# Mutating a minibinder against an Actinospica anti-sigma factor antagonist

The target is an anti-sigma factor antagonist from Actinospica, or possibly one domain of it: MTPLEVQVDRDRPQAAVVTVRGEIDLTSAPRLREALIPAVEQGTTVLELSGVDFCDSSGLRVLVEAGHTARDGATSLRLAAVSPAVMQVLELVSAVEFFAMFPDVETALKD

The starting minibinder: MSNKEIKEILKKILDEIWNELNKAYIEFHEEYGKSKDPKGKAIYRAKRAVFKDMFQELLILDAEVKKIN

None of these binders has been made or assayed, so every structure and binding effect is a prediction.

## Near the target's Val64, Val93 and Asp56

The starting design is the first baseline. Leu59Tyr changes a residue in the binder's second helix that rests against the target's Val64. The mutant is a far poorer predicted binder, and its position on the target becomes uncertain. A large, rigid ring may not fit where leucine does.

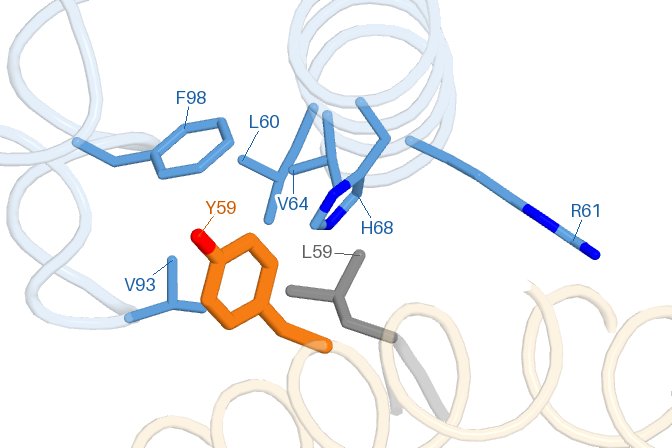
Leu59Tyr near the target's Val64 and Val93, with the old side chain gray, the new one orange and target residues blue. In every panel, a dashed line is a polar contact in that particular model; the description keeps to bonds found in a majority of the models.

Gln56Gly removes a second-helix side chain that lies against the target's Val93 and hydrogen-bonds to its backbone. The result is a poorer predicted binder. Glycine only grazes Val93 and the hydrogen bond is gone, which probably explains the loss, though glycine also tends to destabilize helices.

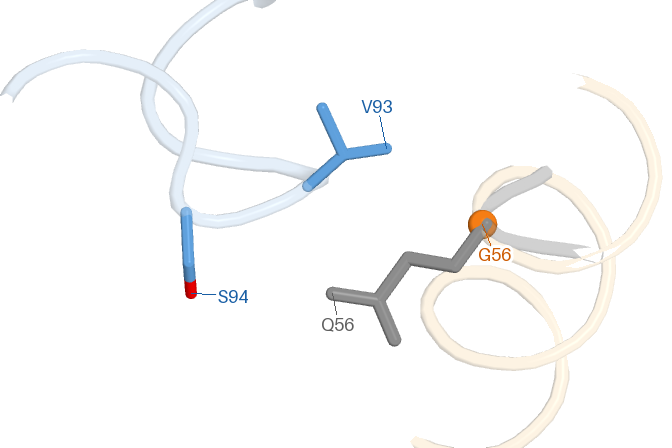
Gln56Gly beside the target's Val93 and Ser94.

In the first helix, Ile26Asp replaces a residue that just brushes the target's Asp56. This makes a much poorer predicted binder, with no reliable placement. Repulsion between two neighboring carboxylates is a likely cause.

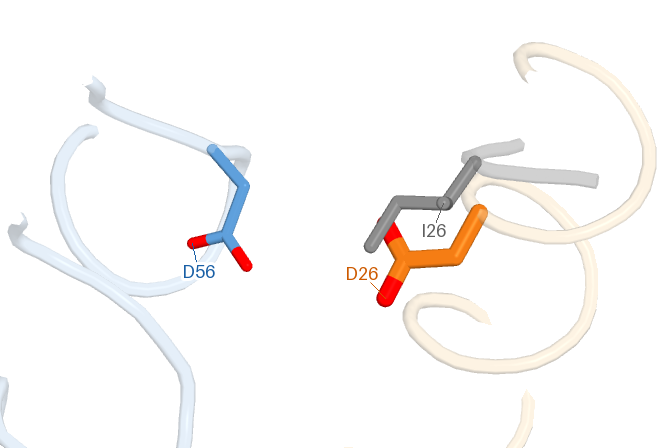
Ile26Asp and the target's Asp56.

## Around the target's Leu92

Phe55Ile/Gln56Tyr alters both the binder's Gln56 and the phenylalanine that sits against the target's Ser57, Leu92 and Val93. The double mutant is a far poorer predicted binder and finds no dependable binding mode. It gives up an aromatic ring and a hydrogen-bonding amide together, so neither mutation can be singled out.

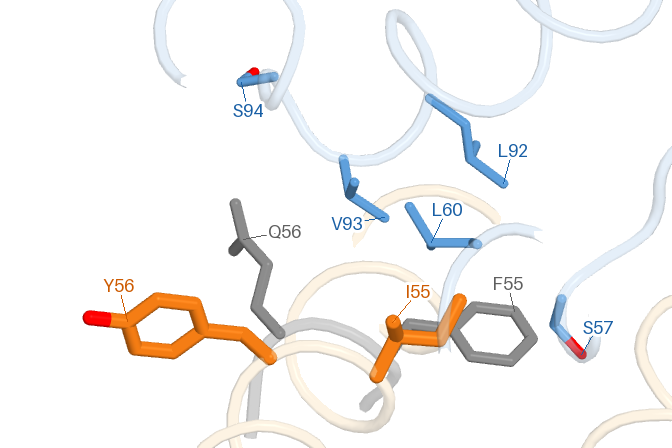
Phe55Ile/Gln56Tyr among the target's Ser57, Leu92 and Val93.

Phe55Met changes only the ring that spans those three target residues. It too is a far poorer predicted binder, of uncertain placement. Methionine is hydrophobic but slender and flexible, which suggests that this site needs phenylalanine's broad, flat shape.

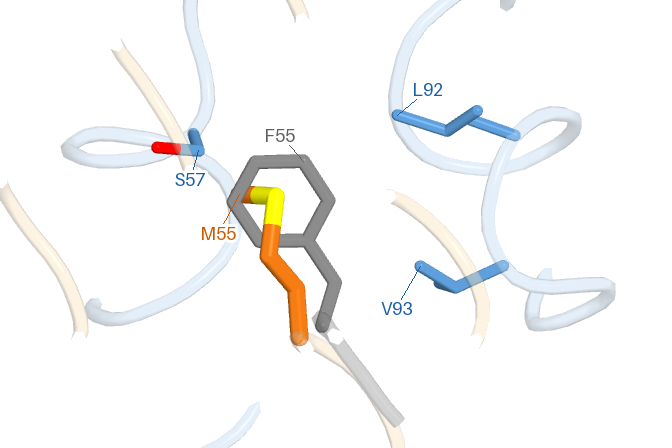
Phe55Met, overlaid on the earlier design's pose, with the target's Ser57, Leu92 and Val93.

Lys52Tyr replaces a second-helix lysine that lies along the target's Leu92 and Val93 and hydrogen-bonds to Ser94. A much poorer predicted binder results, with no trustworthy complex. Tyrosine lacks lysine's charge and flexibility, and either loss could matter.

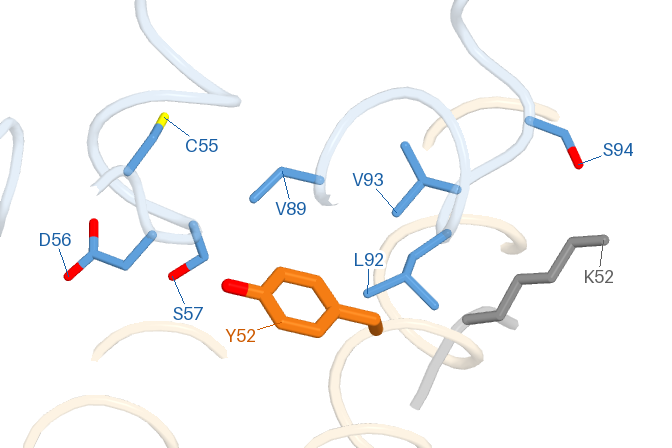
Lys52Tyr near the target's Leu92, Val93 and Ser94.

## Around the target's Arg61

Leu14Gln/Leu59Glu changes two binder leucines, the first just reaching the target's Arg61 and the second contacting Val64. This is a far poorer predicted binder that cannot be placed reliably. A carboxylate is a poor partner for valine, but a polar residue at 14 might also loosen the binder's own fold, and the effects cannot be separated.

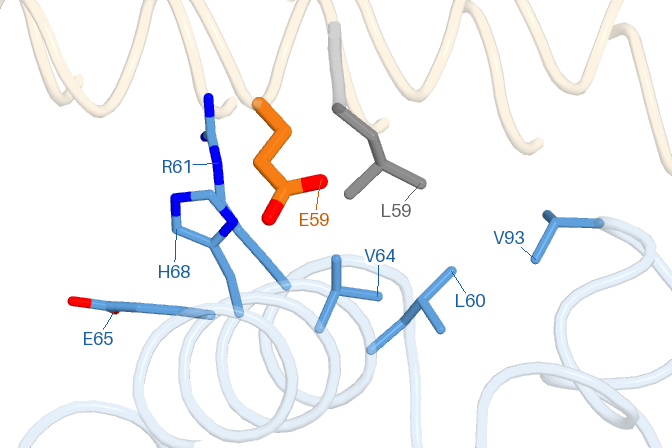
Leu59Glu near the target's Arg61, Val64 and Glu65.

Asp15Leu replaces a first-helix aspartate that forms a salt bridge with the target's Arg61. The mutant is a much poorer predicted binder, again without a settled position. Leucine cannot pair with arginine's charge, and the bridge from the binder's Asp62 to the same arginine seems insufficient alone.

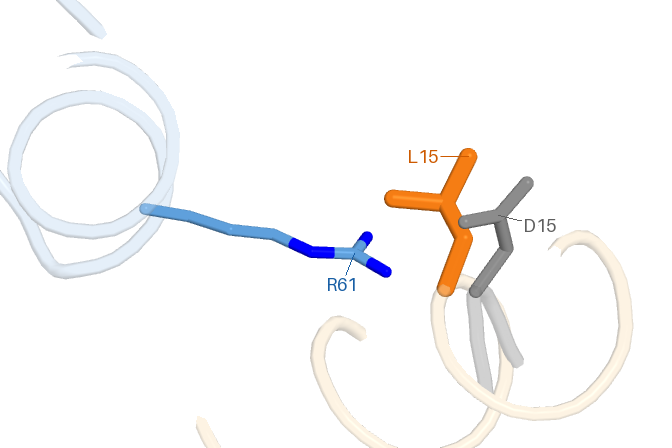
Asp15Leu, overlaid on the earlier design's pose, facing the target's Arg61.

## The loop residue Leu26

Asn19Glu lengthens a first-helix side chain that makes only glancing contact with the target's Leu26. It yields a better predicted binder and becomes the baseline. Glu19 now nestles against Leu26, and elsewhere the binder's Lys66 gains a hydrogen bond to the target's Thr69. The extra methylene probably supplies the reach, and glutamate also suits a helix better than asparagine does.

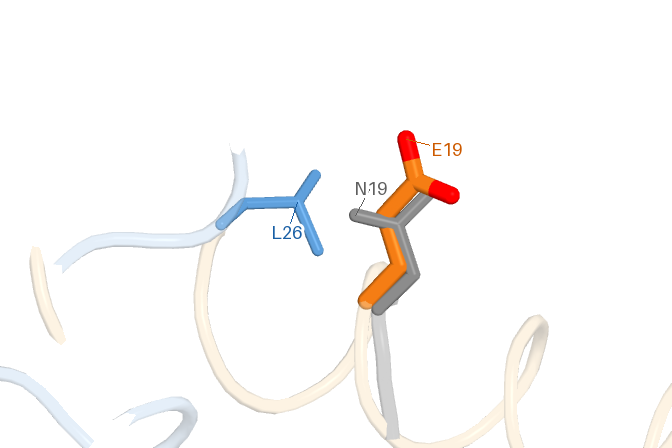
Asn19Glu next to the target's Leu26.

## From Leu92 to Ser94

On this baseline, Lys52Arg revisits the lysine that touches the target's Leu92, Val93 and Ser94. The mutant is about as good a predicted binder, so the baseline stands. Arginine keeps only the Leu92 contact, which suggests that a long, positive side chain can do without the Ser94 hydrogen bond.

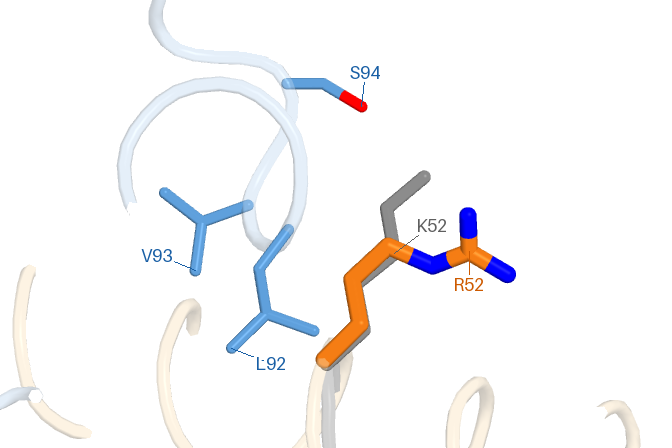
Lys52Arg with the target's Leu92, Val93 and Ser94.

Lys52His puts a short ring in place of that same lysine. This one is a poorer predicted binder. Histidine retains the Val93 contact and the Ser94 hydrogen bond but loses Leu92. Taken with the tyrosine and arginine mutants, this points to a preference for a flexible, positive side chain that can lie along Leu92.

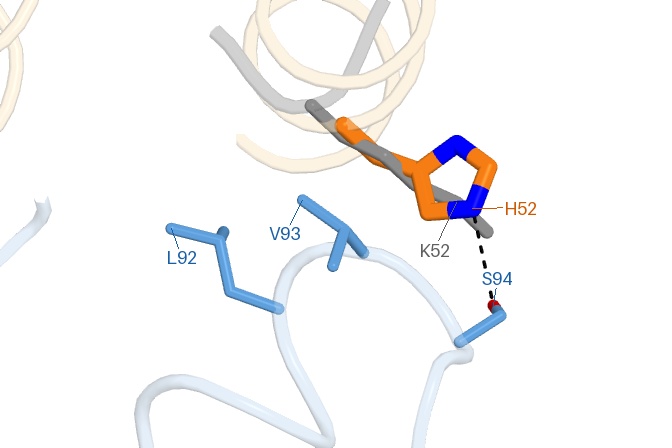
Lys52His with the target's Leu92, Val93 and Ser94.

Ile26Val/Lys52Arg combines the arginine substitution with a trim of the isoleucine that brushes the target's Asp56. The pair makes a better predicted binder, and both mutations enter the baseline. Val26 still only skims Asp56, Arg52 rests on Leu92, and the binder's Tyr25 gains a hydrogen bond to the target's Gln88. Since arginine alone changed little, valine may be responsible, but it is never tried separately and the two could act together.

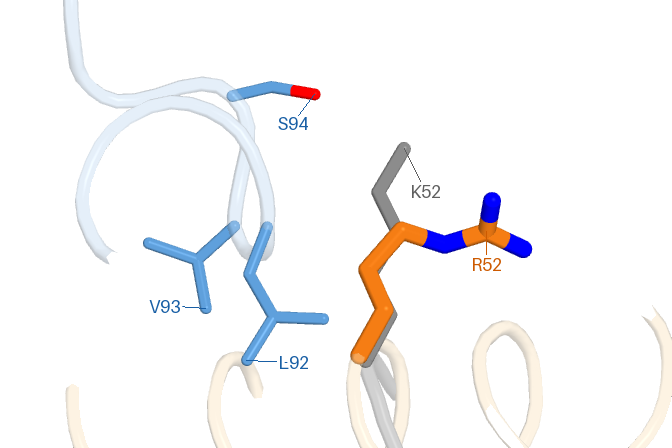
Lys52Arg in the double mutant, beside the target's Leu92, Val93 and Ser94.

## The binder's two helices

Ala24Pro changes a first-helix residue that has no lasting contact with the target. The mutant is a better predicted binder and takes over as the baseline. Pro24 makes no steady contact either, but its neighbors shift. The binder's Tyr25 gives up its hydrogen bond to Gln88 and settles against the target's Asp56, while Val26 comes to rest on the target's Phe54. Proline usually disrupts helices, and here a small bend may bring these side chains closer to the target's loop.

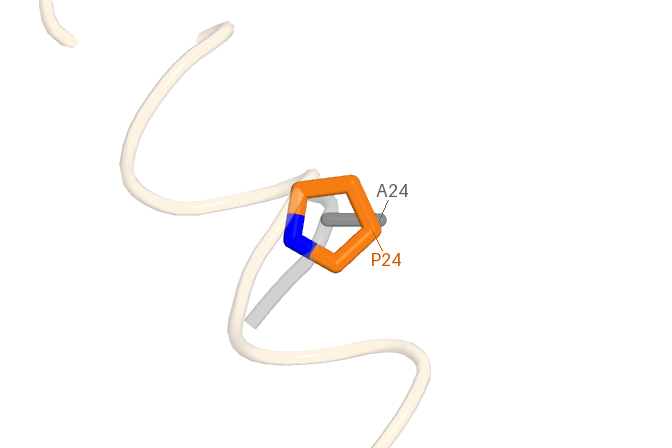
Ala24Pro, with no target residue close enough to be drawn.

In the second helix, Ala42Glu/Gln56Leu changes an alanine with no persistent target contact and the glutamine bonded to the backbone of the target's Val93. The outcome is a far poorer predicted binder with an uncertain binding mode. This mutant alone cannot show which mutation is responsible.

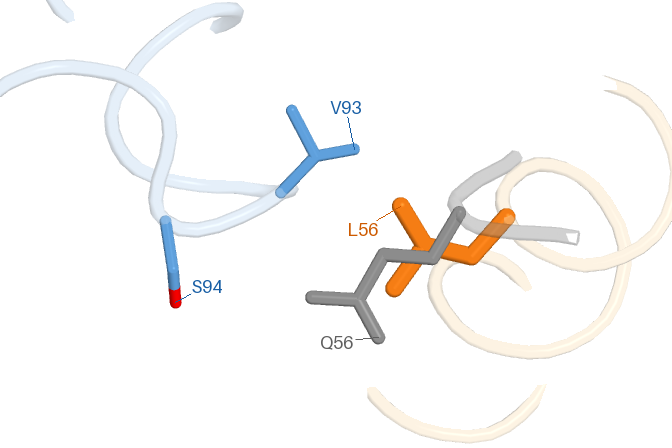
Gln56Leu from the double mutant, overlaid on the earlier design's pose, near the target's Val93 and Ser94.

Gln56Leu by itself replaces that glutamine and leaves Ala42 intact. It is likewise a far poorer predicted binder with no reliable placement, so leucine is enough to account for the previous loss. Like glycine, it has no side-chain group to bond with Val93's backbone, and it may also shield that polar backbone from water.

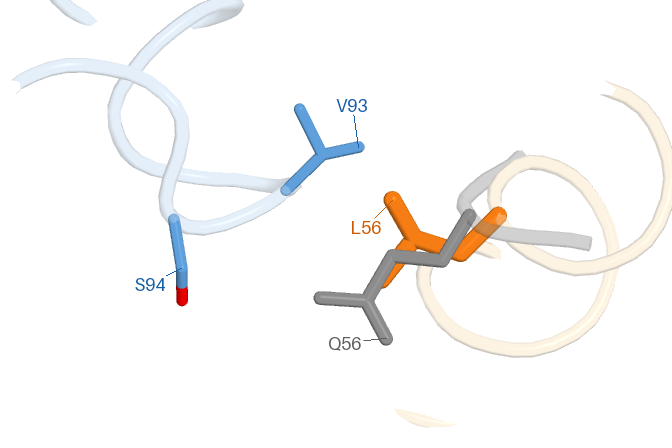
Gln56Leu alone, overlaid on the earlier design's pose, near the target's Val93 and Ser94.

Glu19Gln removes the charge from the binder residue lying against the target's Leu26. The mutant is neither a clearly better nor a clearly poorer predicted binder, and the baseline keeps Glu19. Glutamine preserves the Leu26 contact, so length appears to matter more than charge here.

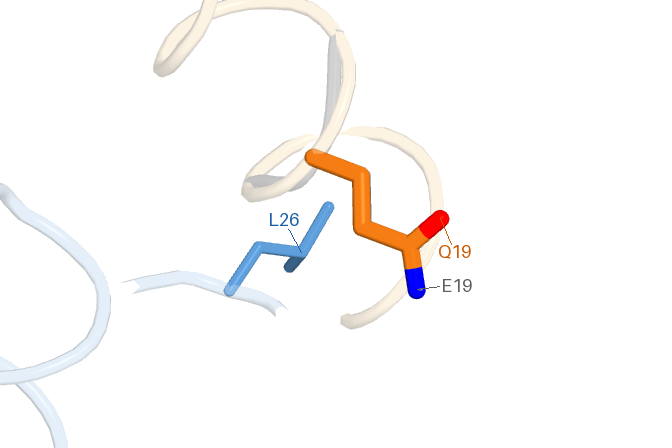
Glu19Gln next to the target's Leu26.

## The whole interface

The best design carries Asn19Glu/Ala24Pro/Ile26Val/Lys52Arg and is a far better predicted binder than the start, with a confidently modelled interface.

Its sequence: MSNKEIKEILKKILDEIWEELNKPYVEFHEEYGKSKDPKGKAIYRAKRAVFRDMFQELLILDAEVKKIN

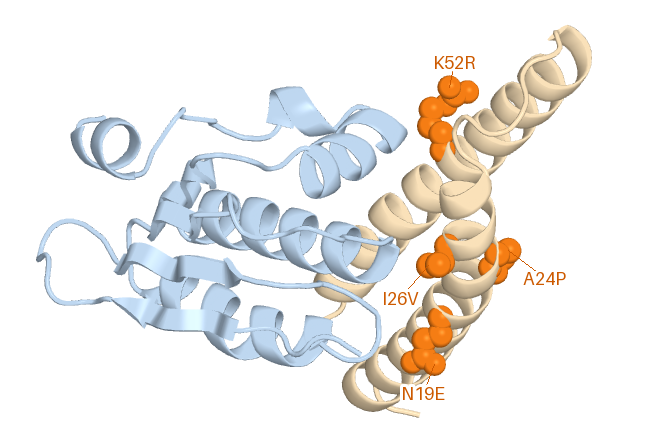
The final complex, with the target pale blue, the binder pale orange and the side chains that differ from the start as orange spheres.

On the target's hydrophobic patch of Val64, Leu92 and Val93, the predictions favor the binder's Phe55 and Leu59, flanked by a long, positive side chain at 52 and by Gln56 bonding to the backbone of Val93. They also favor an acid at 15, which joins the binder's Asp62 in pairing with the target's Arg61.

Along the target's loops, they prefer glutamate or glutamine at binder position 19 to reach Leu26, and a small hydrophobic residue at 26 beside Phe54 and Asp56, apparently helped into place by Pro24. The binder's Trp18, Asn22, Tyr25, His29, Arg48 and Lys66 also make contacts, but their importance is untested.

The predictions argue against rings at binder positions 52 and 59, an acid facing the target's Asp56, and methionine in place of Phe55. They also discourage trading the polar contacts of the binder's Asp15 or Gln56 for hydrophobic bulk.